# A nanobody against a carboxypeptidase regulatory-like domain

A surface built largely of β-strands poses a mixed chemical problem: backbone groups need hydrogen-bond partners, nonpolar side chains need cover, and charged groups resist being taken out of water. Such a site was offered here by a carboxypeptidase regulatory-like domain-containing protein from Micrococcaceae, and the binder was a nanobody. All structures and changes in binding came from computation, not experiment.

Target sequence: MISGPEDVTMAVWGANGPIEIGANLTVRVGALSRRGESLVGRTVRVVESGGKEVARGALGEEAWPGTALLWTTIVVPVPSEPGLHSWEAHVDASTLAFSIAAVPVPAHALRVLMINTTNLENTPLPGVHVRAGHYAATTDETGRAELSVPKGTHTLHAWKQGYGRVATTMEVHADVEISLATEVLADKDPQYVREHWL

Starting nanobody: QVQLVESGGGLVQAGGSLRLSCAASGSIIKYGIVGWYRQAPGKQRELVAAIYNGDKTKYADSVKGRFTLSRDNAKNTVYLQMNSLKPEDTAVYYCNVNVSRNYWGQGTQVTVSS

A model of the two together, with the target as the first chain:
Amino acid sequence: MISGPEDVTMAVWGANGPIEIGANLTVRVGALSRRGESLVGRTVRVVESGGKEVARGALGEEAWPGTALLWTTIVVPVPSEPGLHSWEAHVDASTLAFSIAAVPVPAHALRVLMINTTNLENTPLPGVHVRAGHYAATTDETGRAELSVPKGTHTLHAWKQGYGRVATTMEVHADVEISLATEVLADKDPQYVREHWL
Amino acid sequence: QVQLVESGGGLVQAGGSLRLSCAASGSIIKYGIVGWYRQAPGKQRELVAAIYNGDKTKYADSVKGRFTLSRDNAKNTVYLQMNSLKPEDTAVYYCNVNVSRNYWGQGTQVTVSS
């Protein structure tokens, strides 16, 4: 007997946090019949965004402690495209969406030298926060920071309290070395402040 | 081993022009802070002009309006166009690229006669 879409209550857990492409993700799928029917051994399918089944399992005989959900473990491949994916778990006609955050594997060093160019001094600038997406580092006493980033296009941001913000876009195909300059913000210069706001 | 090779220096009369070139043997111009320094006899080396991120240029006050700095990333080359030259511009001019360390050329002499 196949249950209708509202006859099964579902839960999915273990799909937490970003996971690197090329890995597998272990999730758990739990289900409970609202009509009191036994769901023991009932098929659980995991379906990707395009409707293709990527994994399946069968509900076990024991409920998850503290619940009435029969459950099973499903191992799914991480999607190969970076970003947030909405997949579905299916038990009979019931479905439950869940999210997978797929992230690229960092493969290359991005080495940054920050230079303070105030008064044309061109001196190393420590304490600068450097970021490419969620990859981040802070410059050391020699003005240097290193990020480990995946291949591809990155926008590198650099900022420090009291200094002009810097952004540059770059393609990373191998390890990269880059120097960026900033200077102390001019006090009482509204035009400078407006021009450097992002 | 990356090398910087300057060219275009020489002797010129006051009011004249010169164009300095600096060719890099590696792809360090694109992501580096690039520019020119000069050193007159008995003086400290001083910054003349530099190109920073976003092709922002800065010039020493003594050369503003007379010198123009540019780069060609495809040719790994930096140029300094020097117009309205004065005797006080006489110096050895050094190409500089700072990308993870400072790279320096060997220098090119510019002499401006009265």
């Amino acid at each position: 007997m196949i249950s209708g879409p509202e006859d099964v209550t579902m839960a999915v857990w273990g799909a937490n946090g970003p996971i690197e492409i090329g890995a597998n993700l272990t999730v758990r799928v739990g289900a409970l019949s609202r009509r009191g029917e036994s769901l023991v051994g009932r098929t659980v399918r995991v379906v990707e965004s395009g409707g293709k089944e990527v994994a399946r399992g069968a509900l076990g005989e024991e409920a998850w402690p503290g619940t009435a959900l029969l459950w099973t473990t499903i191992v799914v491949p991480v999607p190969s495209e970076p970003g947030l994916h909405s997949w579905e778990a299916h038990v009979d006609a019931s479905t439950l969406a869940f999210s997978i955050a797929a992230v690229p594997v960092p493969a290359h060093a991005l080495r940054v030298l920050m230079i303070n160019t105030t008064n044309l001094e061109n001196t190393p600038l420590p304490g600068v926060h450097v970021r490419a997406g969620h990859y981040a580092a802070t410059t050391d006493e020699t003005g240097r920071a290193e990020l480990s980033v995946p291949k591809g296009t990155h926008t590198l941001h650099a900022w420090k309290q009291g200094y002009g913000r810097v952004a540059t876009t770059m393609e990373v195909h191998a390890d990269v070395e880059i120097s960026l300059a900033t200077e102390v913000l001019a006090d009482k210069d509204p035009q400078y402040v407006r021009e450097h706001w992002l | 081993q990356v090398q910087l090779v300057e060219s275009g220096g020489g002797l010129v009369q006051a009011g004249g022009s010169l164009r300095l070139s600096c060719a890099a043997s590696g792809s360090i111009i694109k992501y580096g802070i690039v520019g020119w320094y000069r050193q007159a006899p008995g003086k400290q080396r001083e910054l003349v002009a530099a190109i920073y991120n976003g092709d922002k240029t800065k010039y020493a006050d003594s050369v503003k309006g007379r010198f123009t700095l540019s780069r060609d990333n495809a040719k790994n080359t930096v140029y300094l166009q020097m117009n309205s030259l004065k005797p006080e511009d006489t110096a050895v001019y050094y190409c500089n690229v700072n990308v993870s360390r400072n790279y320096w050329g060997q220098g090119t002499q510019v002499t401006v006669s009265s």

Numbering runs sequentially along each chain rather than by an antibody scheme. Substitutions always refer to the binder, and each mutant was made from, and compared with, the best design so far.

## Y31T + N98K

In CDR1, Y31 lay against target M170, V176 and I178. Its backbone, like that of N98 in CDR3, hydrogen-bonded to target S179. Predicted affinity was essentially unchanged, and the starting design was kept. Both backbone bonds survived. T31 gave up M170 and V176 but bonded to the backbone of target E177, while binder I33 reached target A181, so gains may have offset losses.

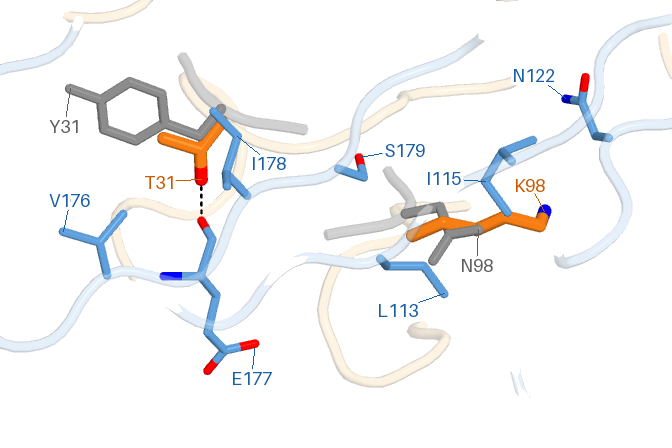
Y31T + N98K near target I178 and S179, with old side chains in gray, new ones in orange and target residues in blue. Only one of the repeated predictions is pictured each time, with dashes for its possible hydrogen bonds; some don't hold up in repeat predictions, and the text doesn't count them.

## K58E + S100D

K58 in CDR2 touched target L120 and formed a salt bridge with E183, while S100 in CDR3 hydrogen-bonded to target E177 and R144. The pair came out far behind in the prediction, with no reliable binding pose. Each substitution put a carboxylate where a target glutamate had been a partner, making repulsion a plausible cause.

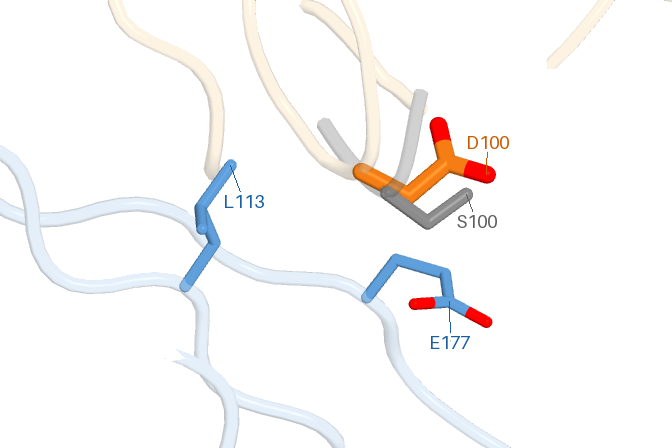
S100D beside target L113 and E177.

## Y52D + N53R + N98D

Y52 in CDR2 covered target T117 and A181 and hydrogen-bonded to N122. Binder N53 touched target L180 and bonded to the A181 backbone, and N98 made its backbone bond to target S179. Predicted affinity fell steeply, and no complex could be modelled with confidence. Three new charges may have been costly against these uncharged partners.

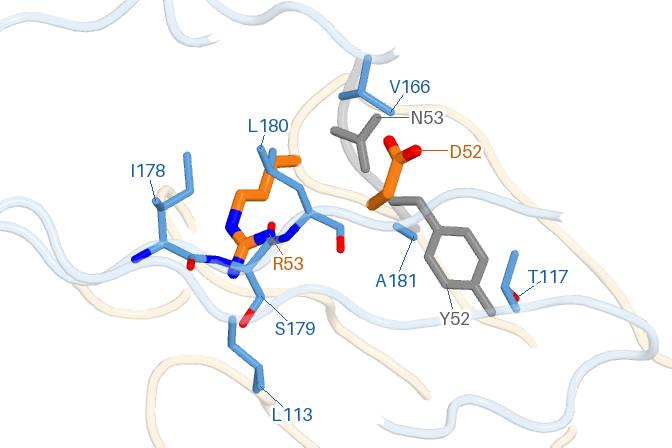
N53R and Y52D, laid onto the earlier design's pose, near target T117, L180 and A181.

## N53D

This mutant changed only the asparagine that met target L180 and the A181 backbone. It was expected to hurt badly and yielded no dependable pose. Aspartate has nearly the same shape but is charged and cannot donate a side-chain hydrogen bond, so the site probably needed a donor, a neutral group, or both.

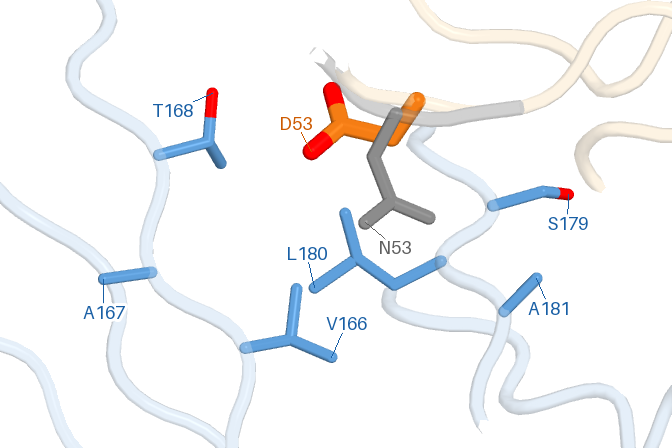
N53D among target V166, L180 and A181.

## K56N + T57I

Neither of these CDR2 residues had a lasting contact with the target. The mutant came out ahead in the prediction and became the best design so far. The new residues made no steady contact either, leaving the gain unexplained by the interface, although an effect on loop shape was conceivable.

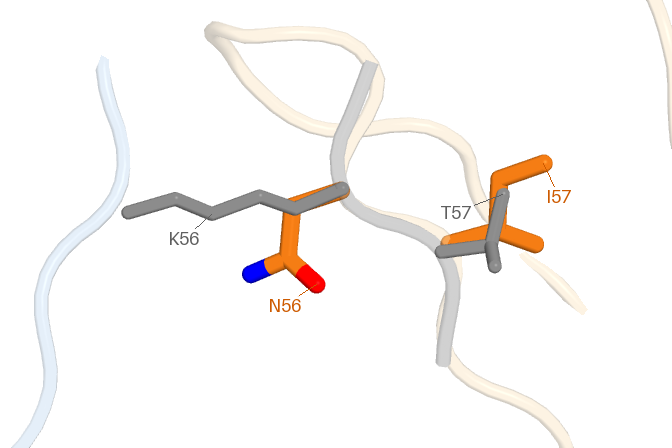
K56N + T57I, with no target residue close enough to be drawn.

## I33V

I33 in CDR1 rested on target I115 and S179. Shortening it by one carbon lowered predicted affinity sharply. Valine kept I115 but lost S179, and a hydrogen bond from binder Y52 to target T117 disappeared. The extra carbon probably completed a close fit.

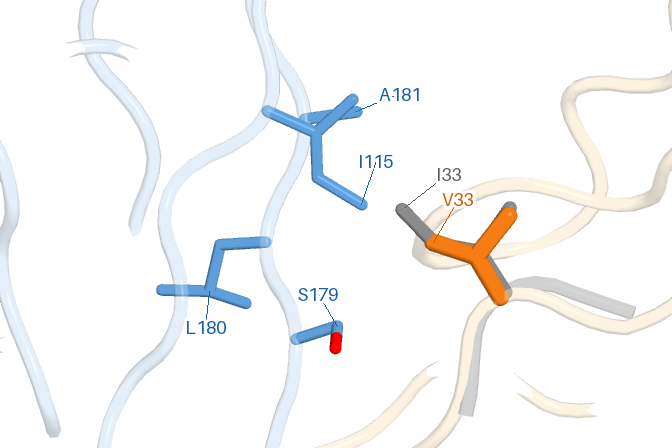
I33V near target I115 and S179.

## G32Y + G54I + N98R

The glycines, in CDR1 and CDR2, had no steady target partners, and N98 offered only its backbone bond to target S179. Predicted affinity rose, and all three substitutions were carried forward.

Y32 now lay on target E177, I54 on T168, and R98 on L113 and I115. Binder I33 added a backbone bond to target S179 and contact with L180, although Y52 lost hydrogen bonds and framework L47 left target L120. Broader coverage probably helped, with arginine's long aliphatic stem suiting the nonpolar side chains, but no single substitution could be credited.

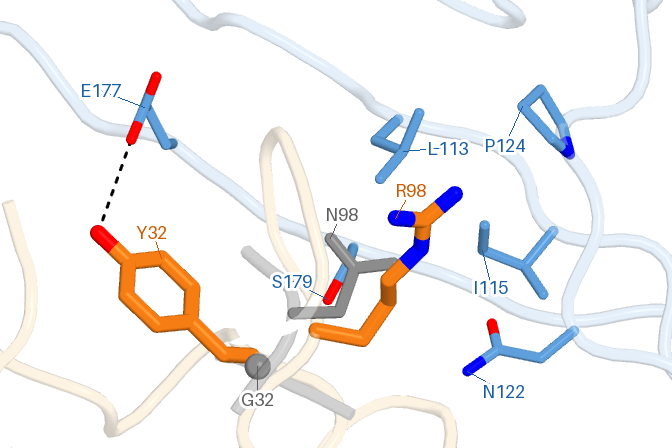
N98R and G32Y near target L113, I115 and E177.

## V99T

V99 in CDR3 sat against target E177. Exchanging one methyl group for a hydroxyl was expected to help, and this mutant became the best design so far. Threonine only grazed target L113 and E177, and binder S100 lost its backbone bond to target R144. A polar group may have been more comfortable beside the glutamate, but the contacts did not account for the gain.

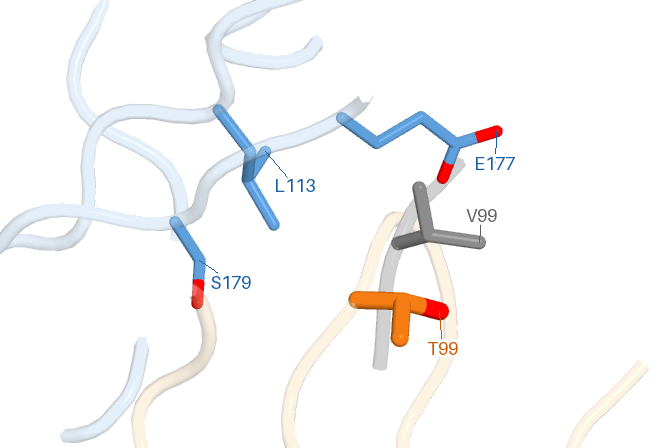
V99T beside target L113, E177 and S179.

## Y31L

Y31 still spanned target M170, V176 and I178. With leucine there, the design fell far behind in the prediction. L31 kept M170, I178 and the backbone bond to S179 but missed V176, and binder R98 and N102 lost hydrogen bonds they had by then formed with target N122. Since the earlier threonine mutant had lost V176 at no net cost, a wider shift in the interface may have mattered more.

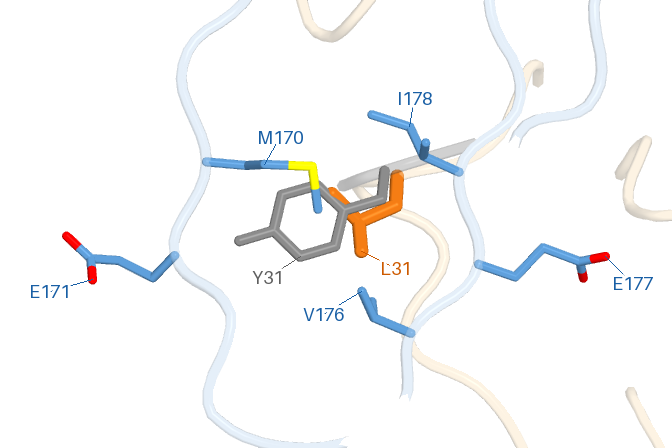
Y31L against target M170, V176 and I178.

## I33W + R98Y

I33 touched target I115, S179 and L180, while R98 lay on I115 and N122 and hydrogen-bonded to N122 and S179. The substitutions were expected to hurt greatly. W33 instead met target T117, N122 and A181, and Y98 spread over L113, I115, N122 and P124 without arginine's hydrogen bonds. Binder N53 also lost its bond to target A181. The bulky rings apparently made new contacts at the expense of well-matched ones.

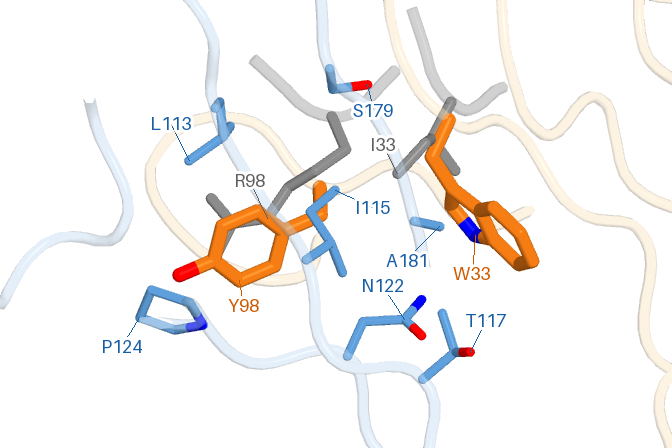
R98Y and I33W near target I115, T117 and N122.

## Y31F + Y52L + I54L

Y31 covered the nonpolar patch around target M170, Y52 lay on target T117 and A181, and I54 merely brushed target T168 and I178. Predicted affinity dropped heavily, leaving no trustworthy pose. All three replacements were hydrophobic, so hydrophobicity alone seemed insufficient; ring shape or a hydroxyl may have counted.

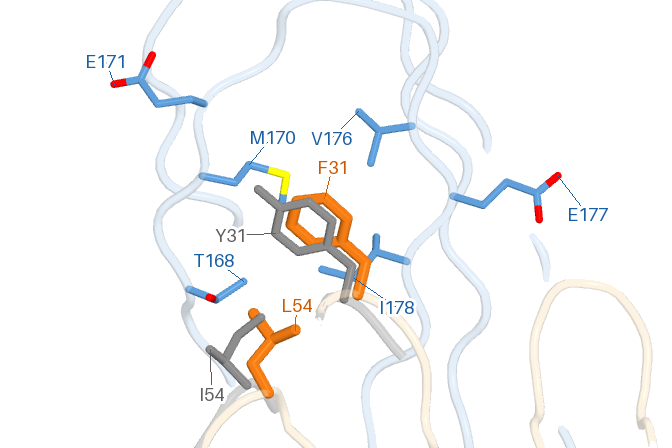
Y31F and I54L near target T168, M170 and I178.

## Y31R + R98Y

Y31 faced target M170, V176 and I178, and R98 bridged target I115 and N122. This exchange came out far behind in the prediction and gave no settled pose. A charge on the nonpolar patch could have been responsible, as could the removal of arginine at position 98.

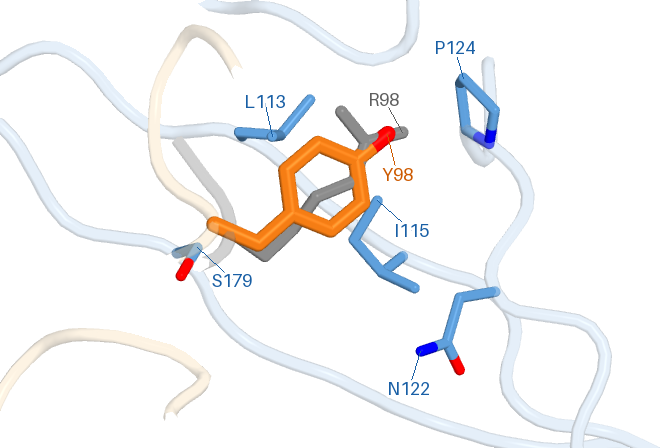
R98Y near target I115, N122 and S179.

## N53D + N96A

N53 now touched target V166 as well as L180 and still bonded to the A181 backbone, whereas N96 in CDR3 scarcely reached target N122. A large fall in predicted affinity followed, again without a credible pose. N53D had done the same alone, so little could be learned about N96A.

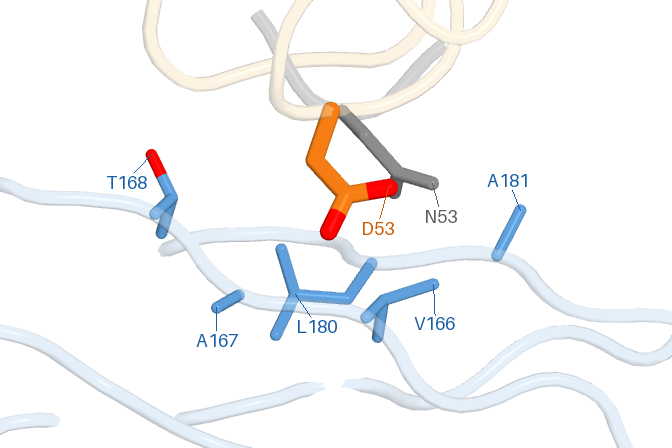
N53D beside target V166, L180 and A181.

## I28T + Y32T

I28 in CDR1 had no persistent target contact, while Y32 lay on target E177 and hydrogen-bonded to it. The mutant came out behind in the prediction. T32 only skimmed target E177 and S179, and binder residues 31, 33 and 53 each lost a nonpolar contact. Binder T99 picked up a bond to E177, but this seemingly did not make up for the missing ring.

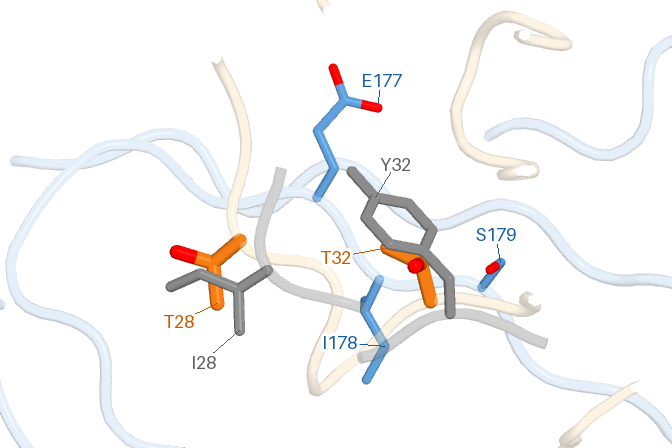
Y32T and I28T with target E177, I178 and S179.

## Y52H

Y52 rested on target T117 and A181. Histidine left predicted affinity about level, and tyrosine was retained. H52 touched the same two residues, suggesting that a smaller flat ring could do the job.

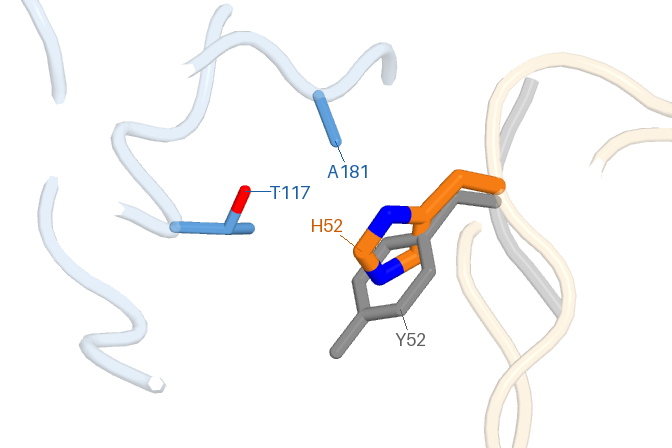
Y52H against target T117 and A181.

## T99I + N102R

In CDR3, T99 lightly touched target L113 and E177, and N102 hydrogen-bonded to target N122. Together the substitutions were expected to hurt severely. I99 stayed peripheral and R102 kept the bond, but binder Y32 lost its bond to target E177, I33 left target L180, and R98 no longer lay on N122. The larger side chains may have displaced their neighbors.

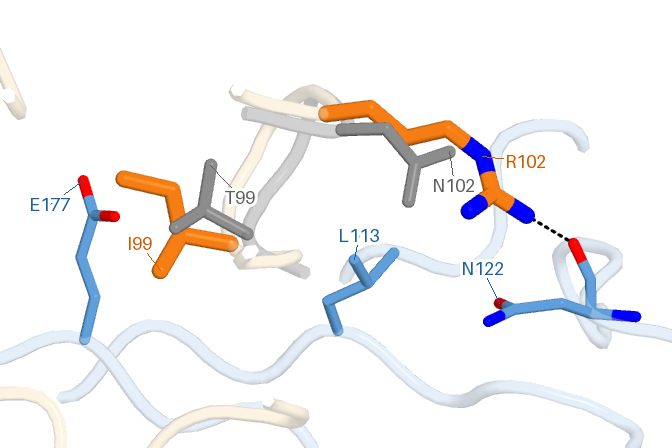
N102R and T99I near target L113, N122 and E177.

## Y31S + Y52S + N53S

Y31 covered the target's M170 patch, Y52 its T117 and A181, and N53 its V166, L180 and A181 backbone. Predicted affinity plunged, and no convincing pose emerged. Serines were probably too short to preserve so much contact.

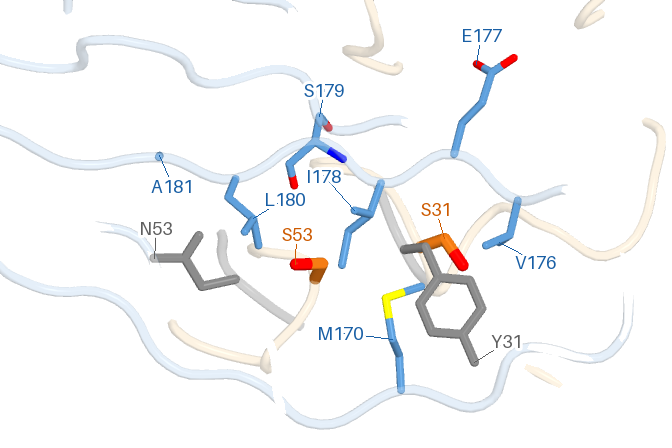
Y31S and N53S, laid onto the earlier design's pose, near target M170, I178 and L180.

## The final design

The best design overall carried G32Y + G54I + K56N + T57I + N98R + V99T. Its interface was modelled with confidence, and it came out far ahead of the start in the prediction.

Final nanobody: QVQLVESGGGLVQAGGSLRLSCAASGSIIKYYIVGWYRQAPGKQRELVAAIYNIDNIKYADSVKGRFTLSRDNAKNTVYLQMNSLKPEDTAVYYCNVRTSRNYWGQGTQVTVSS

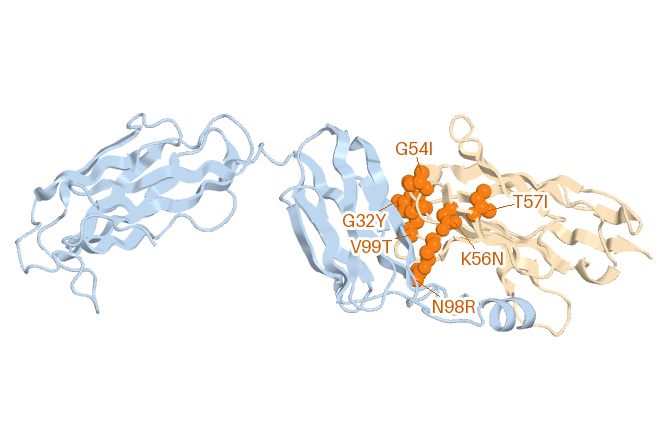
The whole final complex, with the target in pale blue, the binder in pale orange and side chains that differ from the start as orange spheres.

## What this target asked of a binder

The predictions favored backbone hydrogen bonds from binder positions 31, 33 and 98 to target S179, surrounded by closely fitted side chains. Isoleucine at 33 on target I115 and asparagine at 53 on the A181 backbone had the clearest support. Tyrosine at 31 suited the nonpolar patch, though threonine was tolerated alongside N98K. Position 52 accepted tyrosine or histidine, and 99 preferred threonine to valine. Evidence from combined substitutions favored Y32 at target E177, K58 at target E183, and R98 and N102 at target N122.

The predictions argued against aspartate at 53, valine at 33 and leucine at 31. Less directly, they discouraged acids facing the target's glutamates, bulky rings at 33 and 98 together, and enlarging 99 and 102 at once.